# Swaps in an antibody Fv against a DUF6894 protein

Target, a DUF6894 domain-containing protein from Methylobacteriaceae: MPRYFFDVHDGGPQSDDTGTELASRDEARAKAKSLLPDIAREEIPKGDDQSTFTVLVRDENNHPVYSATLTFAGSRLQS

Starting Fv, numbered sequentially along each chain: VH: EVQLVQSGAEVKKPGSSVKVSCKASGGSFRIYKFSWVRQAPGQGLEWMGVIRPFLGASDYAQKFQGRVTITADESTSTAYMELSSLRSEDTAVYYCARHPFRHRPEVLAYWGQGTLVTVSS VL: NFMLTQPHSVSESPGKTVTISCTRSSGSIEKYGVQWYQQRPGSAPTTVIYRNNKRPSGVPDRFSGSIDSSSNSASLTISGLKTEDEADYYCQSSDDSSNVMVFGGGTKLTVL

Computed backbone of the complex, before any changes:
Amino acid sequence: MPRYFFDVHDGGPQSDDTGTELASRDEARAKAKSLLPDIAREEIPKGDDQSTFTVLVRDENNHPVYSATLTFAGSRLQS
Amino acid sequence: EVQLVQSGAEVKKPGSSVKVSCKASGGSFRIYKFSWVRQAPGQGLEWMGVIRPFLGASDYAQKFQGRVTITADESTSTAYMELSSLRSEDTAVYYCARHPFRHRPEVLAYWGQGTLVTVSS
Amino acid sequence: NFMLTQPHSVSESPGKTVTISCTRSSGSIEKYGVQWYQQRPGSAPTTVIYRNNKRPSGVPDRFSGSIDSSSNSASLTISGLKTEDEADYYCQSSDDSSNVMVFGGGTKLTVL
């Protein structure tokens, strides 16, 4: 099975050197998409009104095959 | 509040295996990394390995390669460390600890209480 | 693979300042960063410094950390020593894989 690597970036390198075997690029993409909401749920309440989370998926040849970014921006209204 | 609660103390014979559990409560289990660190009586801290539950991916210190297996069960928010072919020098307190997700200081508040494993004949 | 070297013990009087060193054998200590943990007898370690020089909430400002890139070392400095500071102190760093932790051998601080 192909091996994919999931790097999470939020202000510093968090390289995935181990990876995991997945059946396809579509499965890797789906897994990356599922990770972002979990990160946001944990981190947005702790942070400022501006946050950016990126997951980069690499294949076993170290080539990027998918990237997803979630951006949070809050604004105060009528203070 | 995040807490890491480990299984109770164990006494083992040489040549056997031990499996220590670490149940996490509070916070999102699958997005964090969890390490196992041991401390023999009167000695320093020794890192054994880490797991990323989201990926089921583990990395081990070279010293323990081949004897340690670190796993996680997302459904129970529990990390496990299994050490095989036990020797008397494996007598130690075994800690689990949650890594910071990023640059956050969360490691300080999130160590397990430790599990004493005694290996004796 | 790398090692972190700490002195085995240090001692100093209450009210004084002590510095505990941590030298990295290979790879830039500045690039990979350093955490410092305090461990009192019978207790799990607690973080007193992370990312070289930052203090977690609740850690007194008399605890500080620094990096010396020329000697590839880190230092934990405790000013205004108190008897409750008597503990074992460990430095910790990582490598290119953010998954790896390496601890120094630990330093026993005695406050006399």

All structures and outcomes here are a model's predictions, plausible but untested by experiment.

## Trial 1

The swaps are F to L at VH position 54 and S to N at VH 58. VH F54 rests against target F6, K31 and L35; VH S58 has no lasting contact.

Provided both swaps are present, the binder's predicted hold loosens, so the starting design remains the template. The model cannot place this variant reliably. Leucine may be too small to replace the ring, though neither swap is isolated.

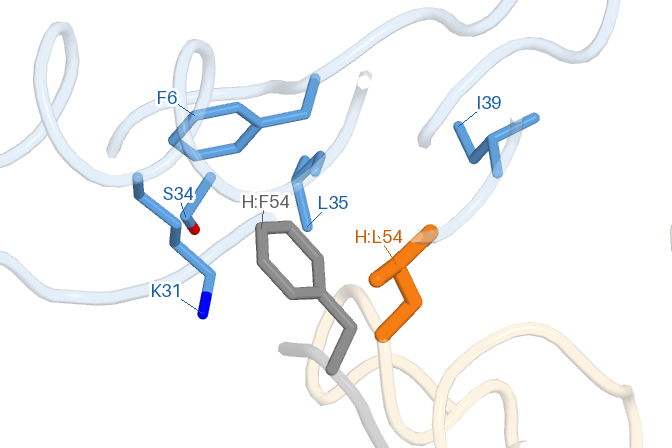
F to L at VH 54, old side chain gray and new orange, with target F6, K31, S34, L35 and I39 in blue. Each close-up shows one of several predicted models, with close polar atoms joined by dashes; a bond that most other predictions lack is treated as absent in the text.

## Trial 2

VH takes F to Q at position 54, R to L at 98 and H to Y at 103. VH F54 covers target F6, K31 and L35, VH R98 sits near the like-charged target K46, and VH H103 meets target G11 and G12.

On the matter of these swaps, predicted binding suffers, and they are dropped. No dependable pose emerges. Both trials so far remove VH F54, which suggests that its ring helps seat the binder.

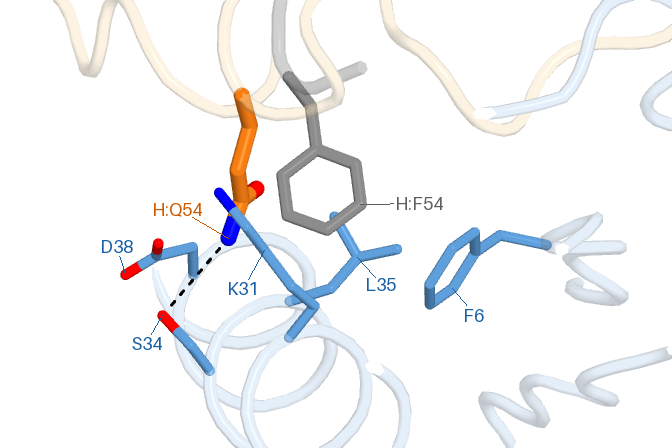
F to Q at VH 54, with target F6, K31 and L35.

## Trial 3

The swaps are Y to N at VH position 32, H to L at VH 103 and S to Q at VL 98. VH Y32 hydrogen-bonds to target E42, E43 and K46, and VH H103 to the target G11 backbone. VL S98 has no regular partner.

Against the target, this variant is predicted to perform on par with the template, which stays. VH N32 only grazes target E42, but VH R98 gains a salt bridge there and VH L103 engages target Q14. Gains may offset losses.

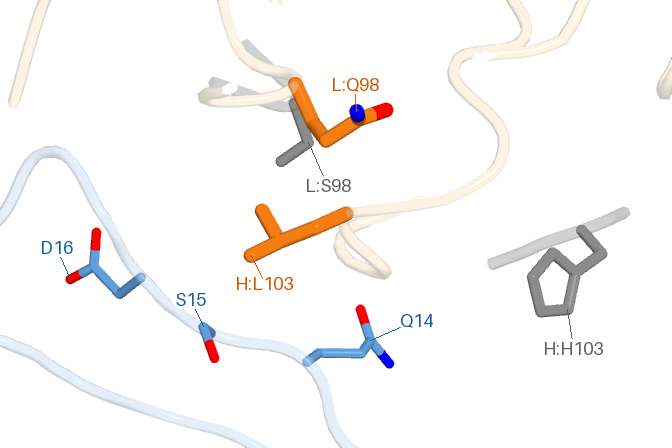
H to L at VH 103 and S to Q at VL 98, old binder overlaid on the new pose, with target Q14, S15 and D16.

## Trial 4

The swaps are E to R at VH position 106 and N to S at VL 99. VH E106 has no stable contact; VL N99 brushes target T18.

If these are engineered in, the target is expected to find the binder a tighter partner. Both enter the template. VH R106 skims target K46, VL S99 sits free, and VH F54 gains a backbone hydrogen bond to target K31. The charge reversal plausibly suits this acidic site, although it forms no salt bridge here.

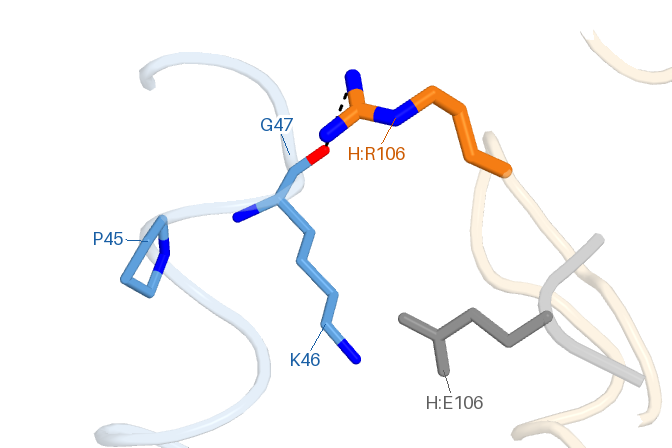
E to R at VH 106, old binder overlaid on the new pose, with target P45, K46 and G47.

## Trial 5

VH takes S to I at position 28, R to T at 52 and F to L at 101; VL takes S to G at 97. VH S28 meets target E42, VH R52 pairs with target D16, and VH F101 lies against target D10, I39 and E43. VL S97 grazes target Q14, S15 and D17.

Provided all four are present, the modelled hold tightens, and this becomes the template. The pose shifts. VH I28 spreads over target D38, R41 and E42, VH T52 loses contact, and VH L101 keeps target E43. VH K33 and R106 gain salt bridges to target D16 and D17, respectively. Broader helix packing and rearranged charge pairs may both contribute.

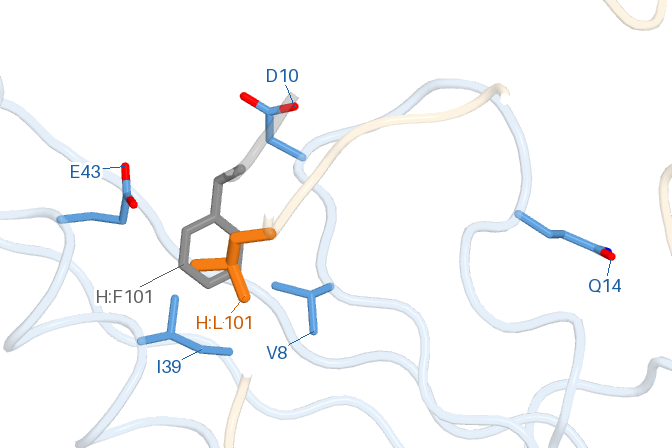
F to L at VH 101, with target V8, D10, I39 and E43.

## Trial 6

The swaps are R to A at VH position 104, G to D at VL 33 and D to S at VL 96. VH R104 touches target P13 and Q14 and pairs with D17; neither VL residue has a steady partner.

On the matter of this trio, computed binding improves, and the template takes all three. None of the new residues holds the target. VH I31 regains target I39, VH F54 moves from target F6 to K31 and S34, and VH K33 loses its salt bridge. Better seating on the helix is a possible, indirect explanation.

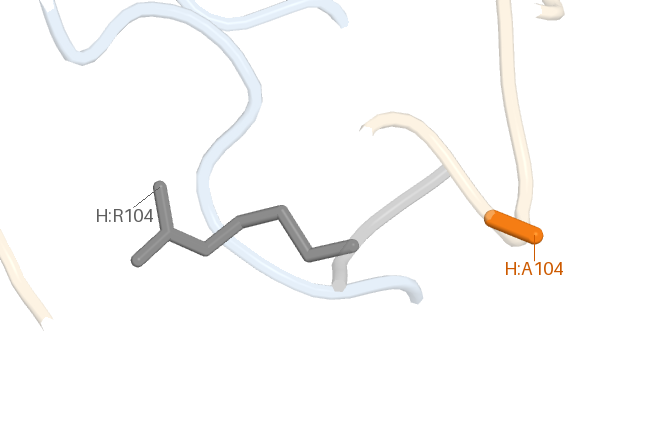
R to A at VH 104, old binder overlaid on the new pose, with no target residue near enough to draw.

## Trial 7

VH takes S to A at position 58 and H to N at 103. VH S58 lightly touches target T18, as VH H103 does target D10 and P13.

Against the target, the variant is predicted to perform worse than the template and is set aside. The light contacts persist, while VH L101 loses target E42. The contacts do not clearly explain the decline.

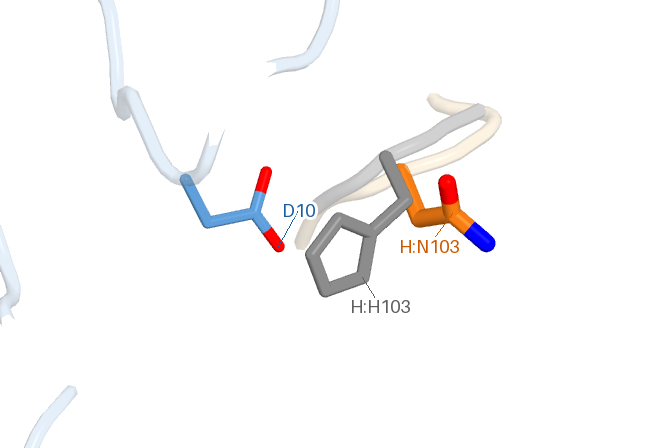
H to N at VH 103, with target D10.

## Trial 8

The swaps are I to K at VH position 28, P to L at VH 105 and S to Y at VL 99. VH I28 covers target D38, R41 and E42, VH P105 rests on target P13 and S15, and VL S99 skims target D17 and T18.

If these are built in, the target is expected to find a far looser partner, so the template stands. VH K28 pairs with target D38 but approaches the positive R41. VH L105 merely brushes target Q14. Repulsion and lost proline packing may outweigh the new grip of VL Y99 on target D17 and T18.

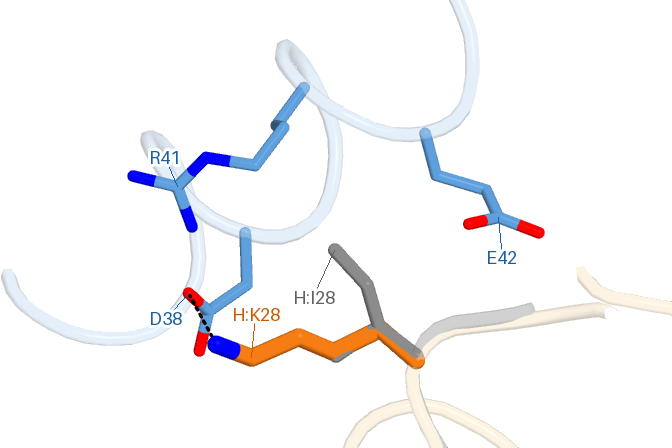
I to K at VH 28, with target D38, R41 and E42.

## Trial 9

VH takes T to R at position 52 and H to P at 103. VH T52 has no lasting contact; VH H103 grazes target D10 and P13.

Provided both are present, the predicted hold loosens, and neither is kept. VH R52 recovers its salt bridge to target D16, but VH P103 sits free, VH K33 loses target S15, and VH F54 and L101 shed helix contacts. The restored bridge apparently cannot offset these losses.

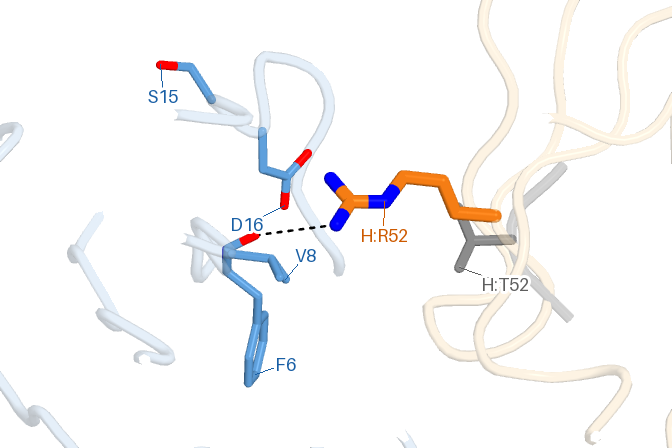
T to R at VH 52, with target F6, V8, S15 and D16.

## Trial 10

VH takes I to V at position 28, R to N at 30 and D to Y at 59. VH I28 spans target D38, R41 and E42, VH R30 pairs with target D38, and VH D59 leans on target T18.

On the matter of these swaps, predicted binding suffers badly; the template stays. VH V28 keeps the same partners and VH Y59 adds target R3, but VH N30 disengages. The lost salt bridge is a likely cause, though contacts also slip elsewhere.

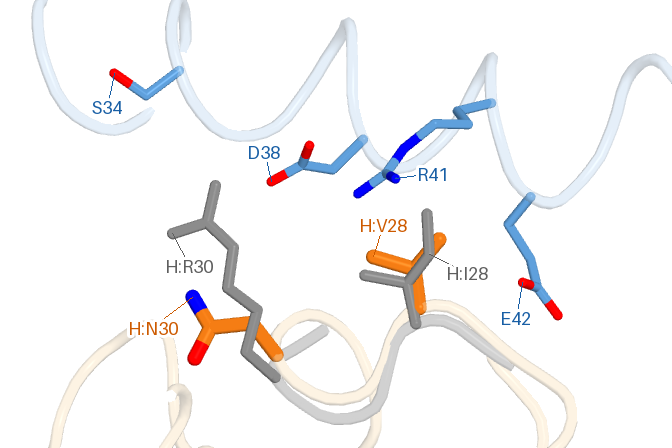
I to V at VH 28 and R to N at VH 30, with target S34, D38, R41 and E42.

## Trial 11

VH takes I to Y at position 31, Y to K at 32 and L to S at 55. VH I31 nestles among target L35, D38, I39 and E42, VH Y32 hydrogen-bonds to target E42, and VH L55 meets target F6.

Against the target, this variant is modelled to perform far worse than the template and is dropped. Its placement is uncertain. Since trial 3 tolerates losing VH Y32, crowding at VH 31 or lost hydrophobic contact at VH 55 seems likelier, though the lysine may also hurt.

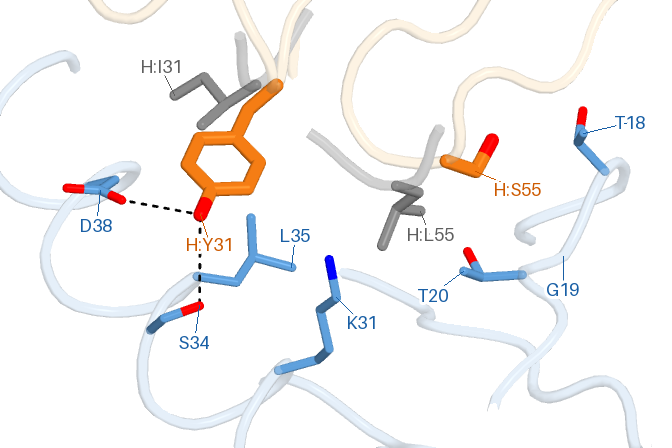
I to Y at VH 31 and L to S at VH 55, with target T20, K31, L35 and D38.

## Trial 12

VH takes I to H at position 28 and L to N at 55; VL takes S to Y at both 98 and 99. VH I28 covers target D38, R41 and E42, and VH L55 touches target F6. Both VL serines graze target D17.

If all four are introduced, the target is expected to find a much looser partner, and the template is unchanged. VH H28 loses target R41, VH N55 trades target F6 for T20, and of the tyrosines only VL Y98 makes contact, at target D17. Losing two aliphatic side chains plausibly drives the decline.

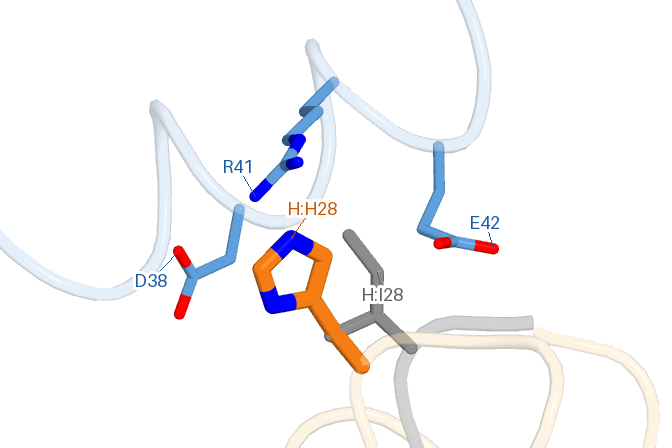
I to H at VH 28, with target D38, R41 and E42.

## Trial 13

The swaps are R to H at VH position 102 and S to V at VL 99. VH R102 lies along target V8 and F53 and pairs with E43; VL S99 brushes target D17 and T18.

Provided both are present, the computed hold loosens sharply, so neither is kept. VH H102 only skims target V8, D10 and E43, while VL V99 touches what serine did. Histidine probably lacks the reach and steady charge to replace arginine.

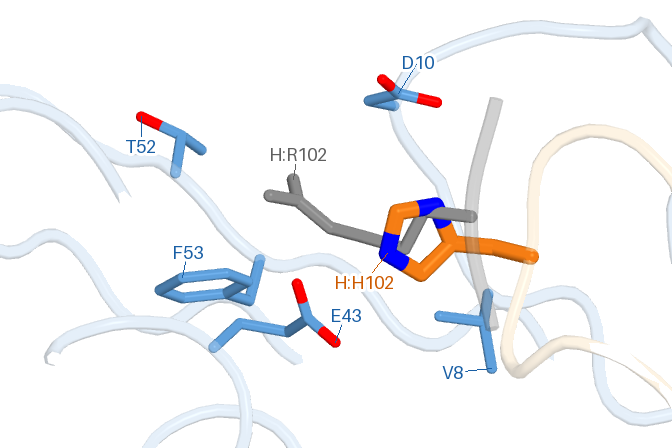
R to H at VH 102, with target V8, D10, E43 and F53.

## Trial 14

The swaps are R to K at VH position 106, Y to N at VL 32 and M to L at VL 101. VH R106 pairs with target D17 and hydrogen-bonds to the Q14 backbone; neither VL residue makes regular contact.

On the matter of these three, predicted binding improves, and they join the template. VH K106 keeps the salt bridge, both VL positions stay free, and VH L101 gains target V8. These small changes do not reveal which swap helps.

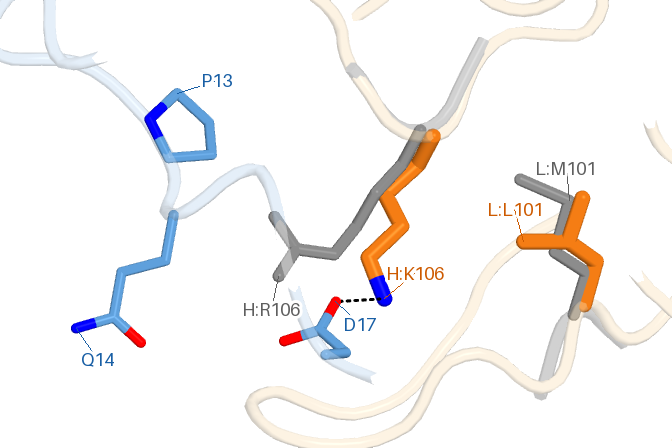
R to K at VH 106 and M to L at VL 101, with target P13, Q14 and D17.

## Trial 15

VH takes R to A at position 102 and K to A at 106. VH R102 contacts target V8, F53 and E43; VH K106 pairs with target D17.

Against the target, this variant is predicted to perform far worse than the template, which stands. VH A102 just reaches target D10 and Q14, and VH A106 disengages. Losing both salt bridges and the arginine's packing is the likely reason.

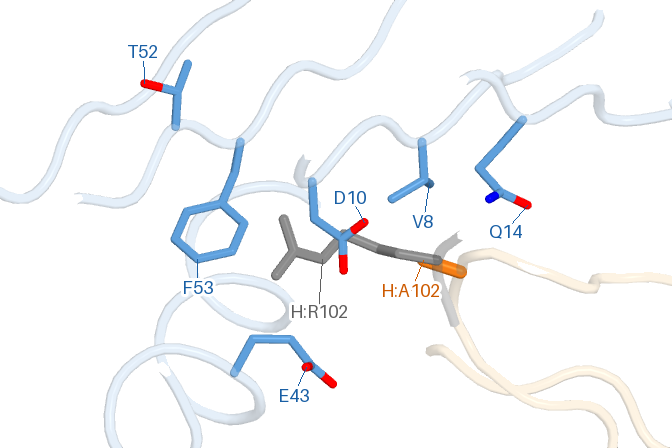
R to A at VH 102, with target V8, D10, Q14, E43 and F53.

## The final design and what the predictions favor

The best design comes from trial 14 and also builds on trials 4, 5 and 6. It has a confidently modelled interface and is predicted to bind far better than the start.

Final Fv: VH: EVQLVQSGAEVKKPGSSVKVSCKASGGIFRIYKFSWVRQAPGQGLEWMGVITPFLGASDYAQKFQGRVTITADESTSTAYMELSSLRSEDTAVYYCARHPLRHAPKVLAYWGQGTLVTVSS VL: NFMLTQPHSVSESPGKTVTISCTRSSGSIEKNDVQWYQQRPGSAPTTVIYRNNKRPSGVPDRFSGSIDSSSNSASLTISGLKTEDEADYYCQSSDSGSSVLVFGGGTKLTVL

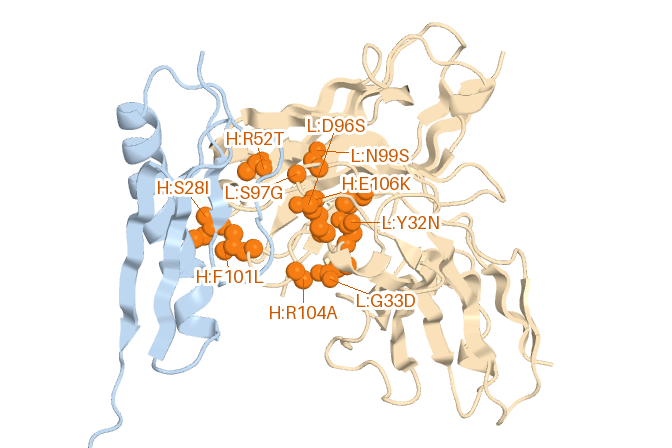
The final complex, target pale blue and binder pale orange, with side chains that differ from the start as orange spheres.

The predictions favor an interface carried by VH, although each preference is inferred from grouped swaps. Hydrophobic VH I28, I31, F54 and L101 cover the target helix from K31 to E43, while VH L55 meets target F6 and VH P105 fits the target loop at P13 and S15. Long positive side chains suit the target's acids: VH R30 for D38, VH R102 for E43, and VH lysine or arginine at 106 for D17.

The predictions disfavor losing the ring at VH 54, placing polar residues at VH 28 or 55, and shortening the arginines at VH 30 or 102. Not every salt bridge is needed, as the design advances without those from VH 52 and 104. They favor charge pairs that leave the helix packing intact.